Biochemist: What surface does this minibinder cover on its target, the phosphocarrier protein HPr from Eubacteriales?

Structural biologist: Mainly two helical stretches, with neighbouring loops and part of a strand. The structures and binding changes we discuss are all computed, not observed.

Biochemist: The target sequence is: MIETIVLIDTMEKIKKFNVACQHHMGDVTVCSGRNIADGKELYKYRIDGKSILGLYSLDLSTPVKVEIEGDIDEELKSVINEMIA

The starting binder is: GISAKTLRAIFEIIDRFLTRKGHSELAEQLREAIERYIKDPSDENKKIVAERLKELKAVFDGISMSDVDEFLNELERNGLLRPFLYFLREKQ

Each step edits the best binder so far, the parent. Are K57I, F60W and D61N together beneficial, detrimental or neutral?

Structural biologist: Strongly detrimental, by prediction. In the binder's third helix, K57 grazes target L53, F60 rests on it, and D61 touches target S51 and hydrogen-bonds to the I52 backbone. The variant cannot be docked reliably. Extra bulk or the lost carboxylate could be responsible.

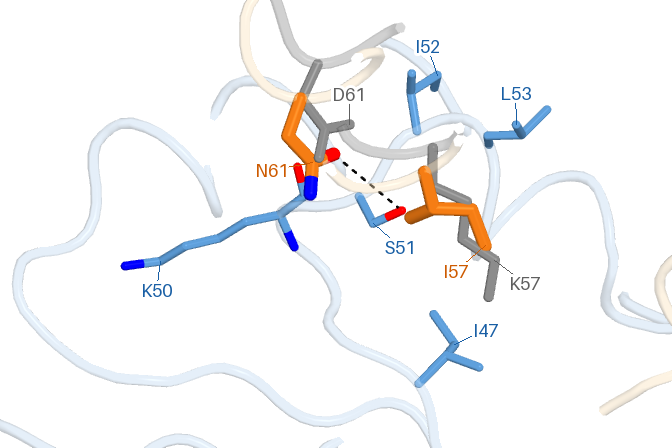
D61N and K57I near target I47, S51, I52 and L53, with old side chains gray, new ones orange and target residues blue. The close-ups each come from a single predicted structure, whose polar contacts are dashed; the description keeps to bonds found in a majority of the models.

Biochemist: Are E32D, G62R and E76A a gain or a loss?

Structural biologist: Seemingly a wash in the model, so the parent stays. None of these positions holds a steady target contact before or after, though binder K57 now settles against target L53.

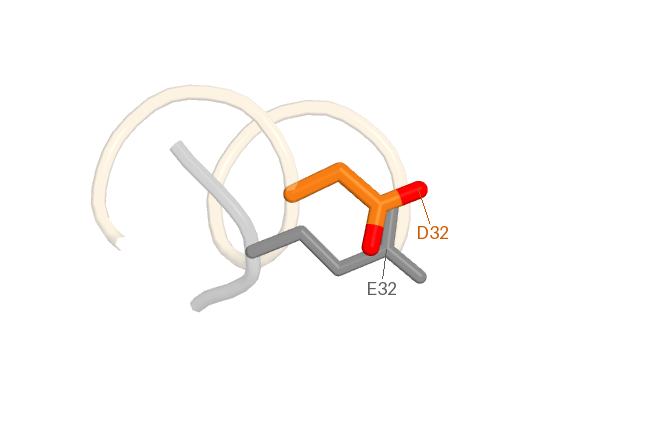
E32D, with no target residue close enough to draw.

Biochemist: Would L56I, L85D, R89I and E90V bind less well than the parent?

Structural biologist: Yes, far less well, the model says, with no dependable placement. Binder L56 meets target L53. In the fifth helix, L85 covers target Y56 and S57, R89 lies against Y45 and S57, and E90 hydrogen-bonds to Y45. Burying aspartate is probably costly, and valine cannot supply that bond.

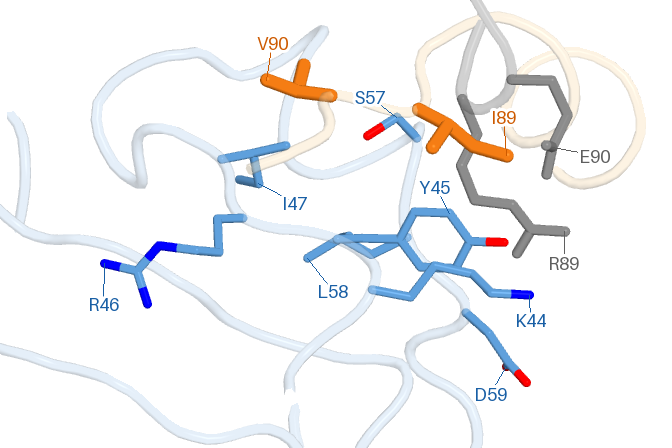
R89I and E90V near target Y45, I47 and S57.

Biochemist: Would E25R, L56M and E76A tighten or loosen the grip?

Structural biologist: Tighten it, by prediction, so this becomes the parent. M56 only brushes target L53, where leucine sat firmly, while binder K57 gains contact there. Positions 25 and 76 stay off the interface. These contacts don't clearly explain the gain.

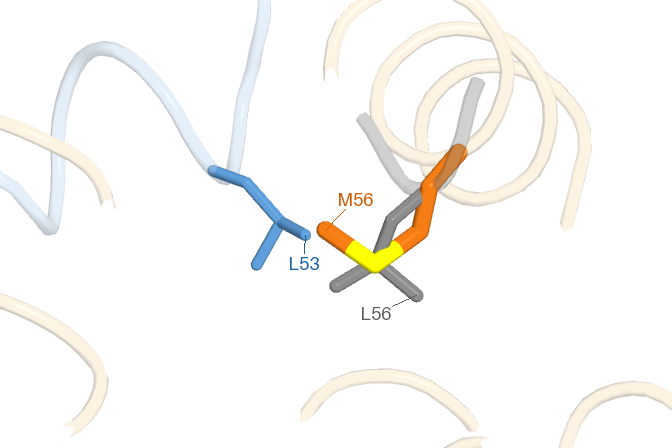
L56M beside target L53.

Biochemist: How would you label F60I, L85K and L88Q?

Structural biologist: Heavily detrimental in the prediction, with no reliable complex. Binder F60 and L88 both touch target L53, and L85 covers Y56. Shrinking one and making the others polar plausibly dismantles a hydrophobic seal.

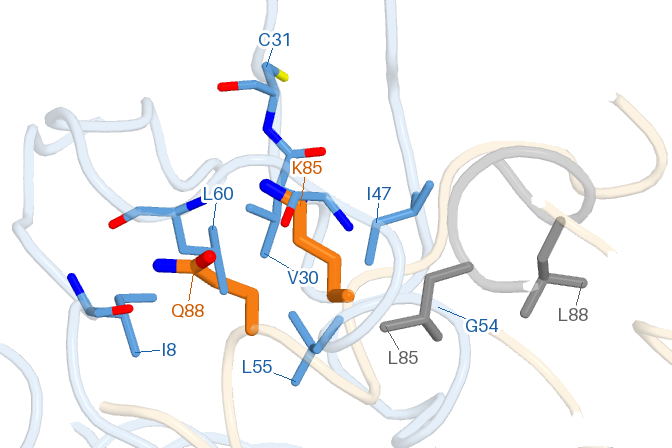
L88Q and L85K overlaid on the parent's pose, near target I47, G54, L55 and L58.

Biochemist: Gain or loss for K57Y, F60Y, D61K and M65D?

Structural biologist: Seemingly a large loss, and the model cannot settle on a placement. Binder M65, in the fourth helix, lies against target K15, N18 and I52. Aspartate offers that isoleucine little nonpolar surface, and D61K reverses the charge beside its backbone. The tyrosines by target L53 may also contribute.

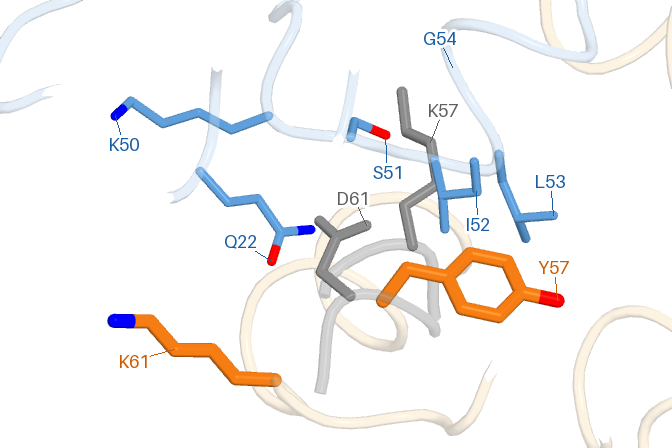
D61K and K57Y overlaid on the parent's pose, near target S51, I52 and L53.

Biochemist: Would D61E, F84M and L88Y bind less well?

Structural biologist: Yes, predicted binding falls sharply and the docking becomes uncertain. Binder F84 only skims target L53. Glutamate keeps D61's charge but may overreach the backbone bond, while tyrosine may crowd L88's place against target L53 and S57.

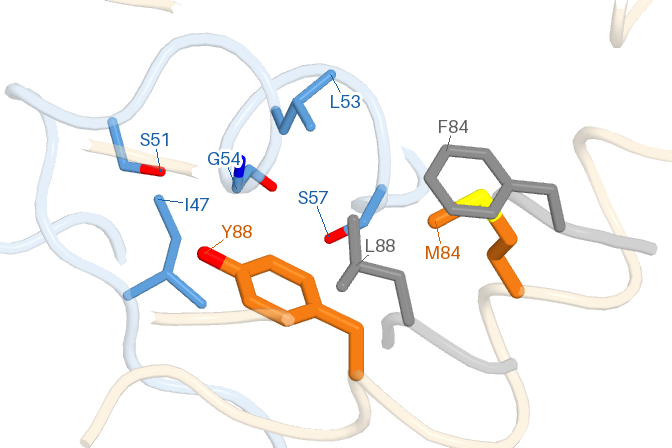
L88Y and F84M overlaid on the parent's pose, near target L53, G54 and S57.

Biochemist: Do M65I, V68L and Q92W tighten or loosen it?

Structural biologist: Loosen it greatly, the model suggests. I65 keeps target K15 but loses N18 and I52. L68 keeps target I52 and adds Y56, while W92, at the tail, gives up I47. Binder L88 also leaves target L53 and S57, and E90 stops resting on Y45. Perhaps the new shapes lever the fifth helix away.

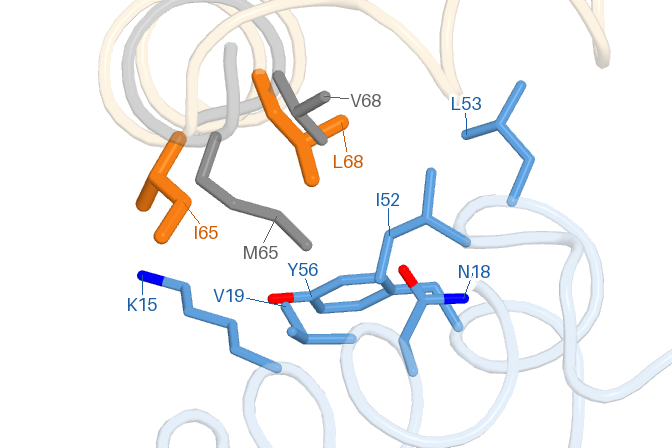
M65I and V68L near target K15, N18, I52 and Y56.

Biochemist: Your label for D61N, V68Q and E90R?

Structural biologist: Very detrimental, as computed, with no trustworthy arrangement. Binder V68 offers target I52 a small hydrophobic partner, which glutamine probably imitates poorly. The other edits remove the acids that bond to the target's I52 backbone and Y45.

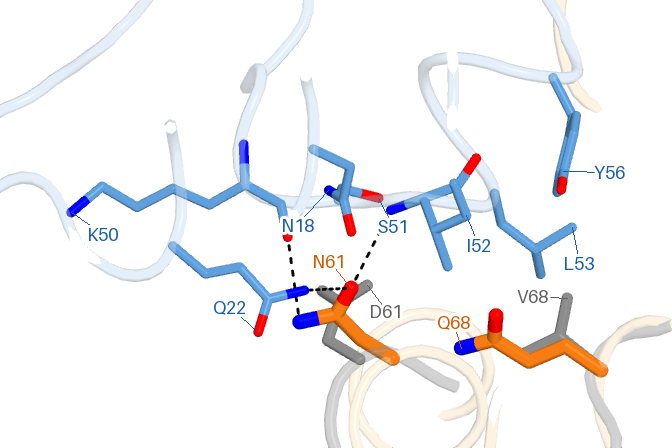
D61N and V68Q near target S51, I52 and Y56.

Biochemist: Are D61I, F84L and R89Q a gain or a loss?

Structural biologist: Seemingly a major loss, with the predicted placement unresolved. Isoleucine's side chain cannot hydrogen-bond as D61's can, glutamine has less reach than R89 toward target Y45 and S57, and leucine offers less surface near L53.

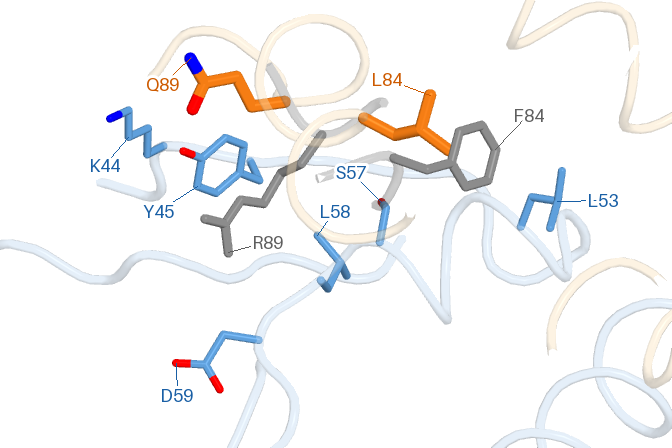
R89Q and F84L overlaid on the parent's pose, near target Y45, L53 and S57.

Biochemist: Would F60E, L72D and F84Y bind less well?

Structural biologist: Yes, much less well by prediction, and no convincing complex forms. Binder F60 covers target L53, and L72 rests on Y56. Acids there would likely shed water without finding a compensating charge.

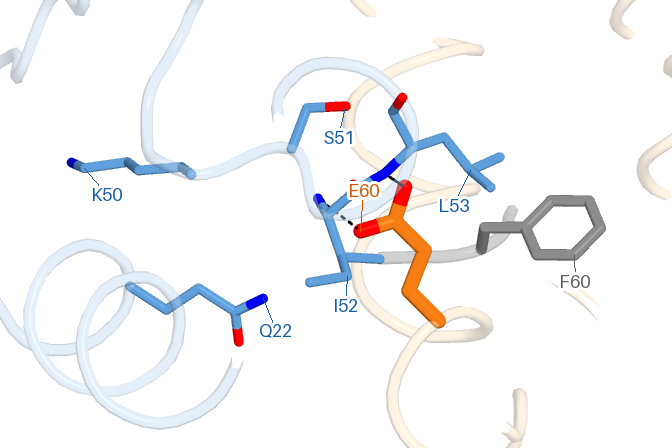
F60E near target S51, I52 and L53.

Biochemist: Tighter or looser with K47R, G62R and N73A?

Structural biologist: Tighter in the model, and all three carry forward. None contacts the target steadily before or after. Arginine and alanine favor helices more than glycine and asparagine do, so the binder may be steadier. But G62R was also in an earlier neutral set, so it cannot simply take the credit.

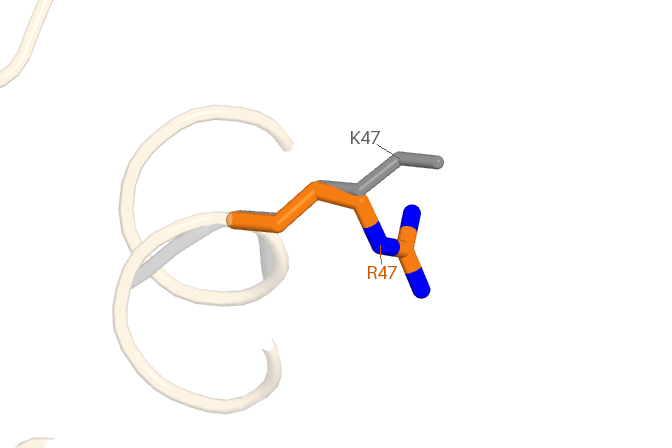
K47R, with no target residue within drawing range.

Biochemist: Which label fits D61Q, M65H and L88R?

Structural biologist: Severely detrimental, by prediction, with no secure docking. Binder D61 loses its charge, and polar groups replace M65 against target I52 and L88 against L53. Those nonpolar partners probably suit histidine and arginine poorly.

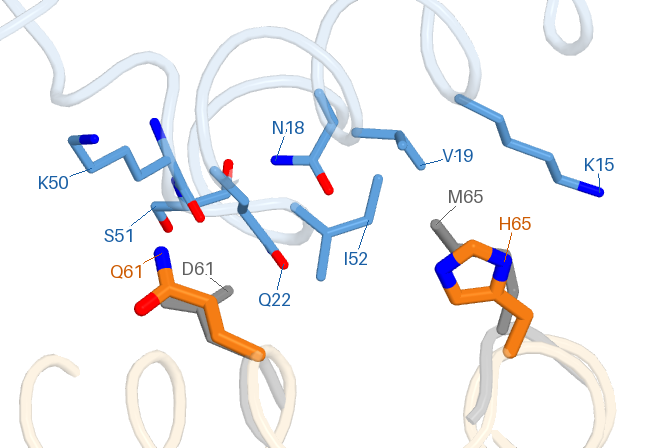
M65H and D61Q overlaid on the parent's pose, near target K15, S51 and I52.

Biochemist: Gain or loss for K57Y, L72V and Q92K?

Structural biologist: Seemingly a large loss in predicted binding. Binder Y57 retains target L53. K92 keeps the glutamine's current hydrogen bond to target S57 and adds Y45 and I47, while binder R89 shifts toward the target's S57 backbone and D59. But V72 only grazes target Y56 and M11, binder L85 leaves S57, and L88 leaves L53. The additions apparently cannot repay the lost packing.

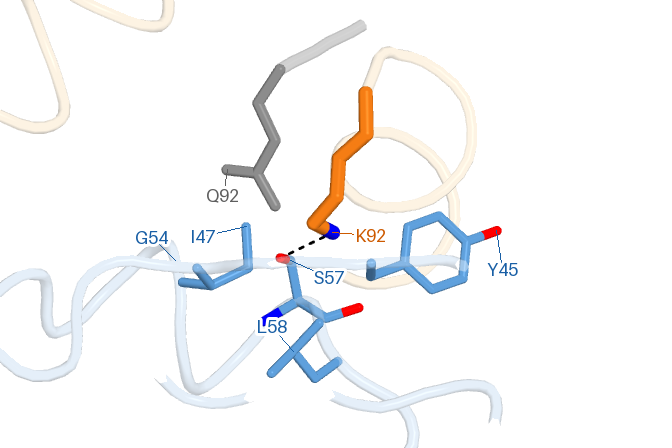
Q92K near target Y45, I47 and S57.

Biochemist: Would K57N, M65L, R89M and E90V bind less well?

Structural biologist: Yes, far less well as modelled, and the binder shifts position. L65 keeps target K15 and I52, but N57 scarcely reaches L53, M89 keeps Y45 without S57, and V90 loses Y45 altogether. The fifth helix's polar groups may help fix the orientation.

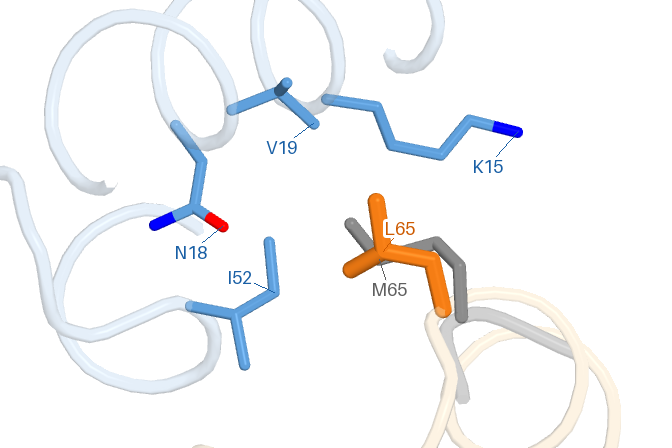
M65L near target K15, N18 and I52.

Biochemist: Would F60W, L72W and L88Q tighten or loosen the grip?

Structural biologist: Loosen it drastically, the model says, leaving no credible placement. Tryptophans may be too bulky where binder F60 and L72 meet target L53 and Y56, and glutamine removes L88's hydrophobic cover of L53.

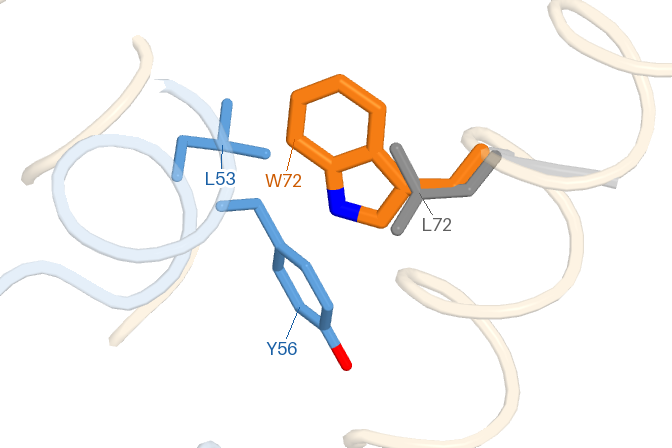
L72W overlaid on the parent's pose, beside target L53 and Y56.

Biochemist: And the label for D69Y, F84P and E90S?

Structural biologist: Strongly detrimental in the prediction, with the docking in doubt. Tyrosine cannot form binder D69's salt bridge with target K15, proline may distort the fifth helix, and serine may fall short of target Y45.

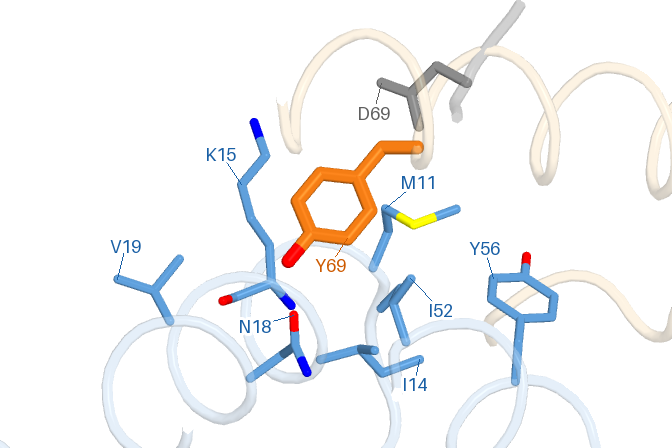
D69Y near target M11, K15 and Y56.

Biochemist: Are T19G, A27G, L30V and I34V a gain or a loss?

Structural biologist: Seemingly a gain in the model, making this the parent. All lie in the binder's first two helices, without steady target contact before or after. Smaller side chains might let the bundle settle differently, but the contacts offer no explanation.

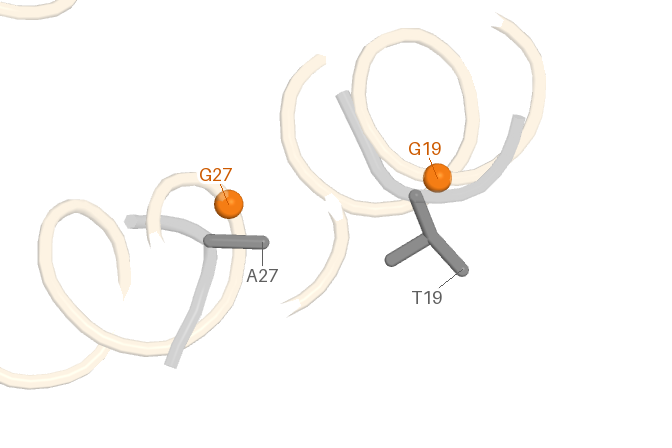
T19G and A27G, with no target residue near enough to show.

Biochemist: Would R25E, R62H and L80G bind less well?

Structural biologist: No, about as well by prediction, so the parent stays. Neither old nor new side chains engage the target steadily, which may explain the tolerance.

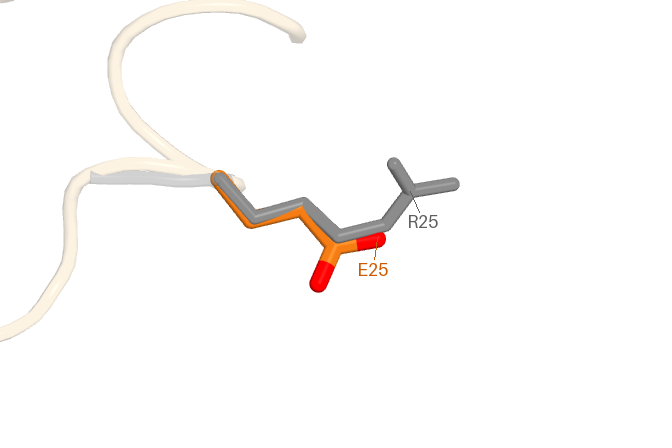
R25E, with no target residue close enough to draw.

Biochemist: Which design is best overall?

Structural biologist: The one carrying T19G, E25R, A27G, L30V, I34V, K47R, L56M, G62R, N73A and E76A. It is predicted to bind far better than the start, with a confidently modelled interface.

Its sequence is: GISAKTLRAIFEIIDRFLGRKGHSRLGEQVREAVERYIKDPSDENKRIVAERLKEMKAVFDRISMSDVDEFLAELARNGLLRPFLYFLREKQ

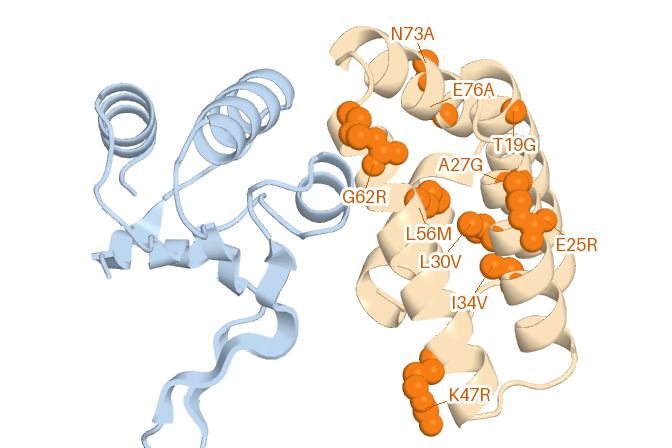
The final complex, with the target pale blue, the binder pale orange and side chains that differ from the start as orange spheres.

Biochemist: So what does this target want from a binder?

Structural biologist: The predictions favor fitted hydrophobic side chains: binder F60 and L88 on target L53, M65 and V68 on I52, and L72 and L85 on Y56. Around them, they favor short acids at binder 61 and 69, for the target's I52 backbone and K15, and long polar side chains at 89, 90 and 92, for target Y45 and S57.

They argue against putting charge or much more bulk in the hydrophobic patch, or stripping its polar rim. Edits always came in groups, so each position's preference is an inference. The predicted gains came from sets that left these residues intact and mostly changed positions away from the target.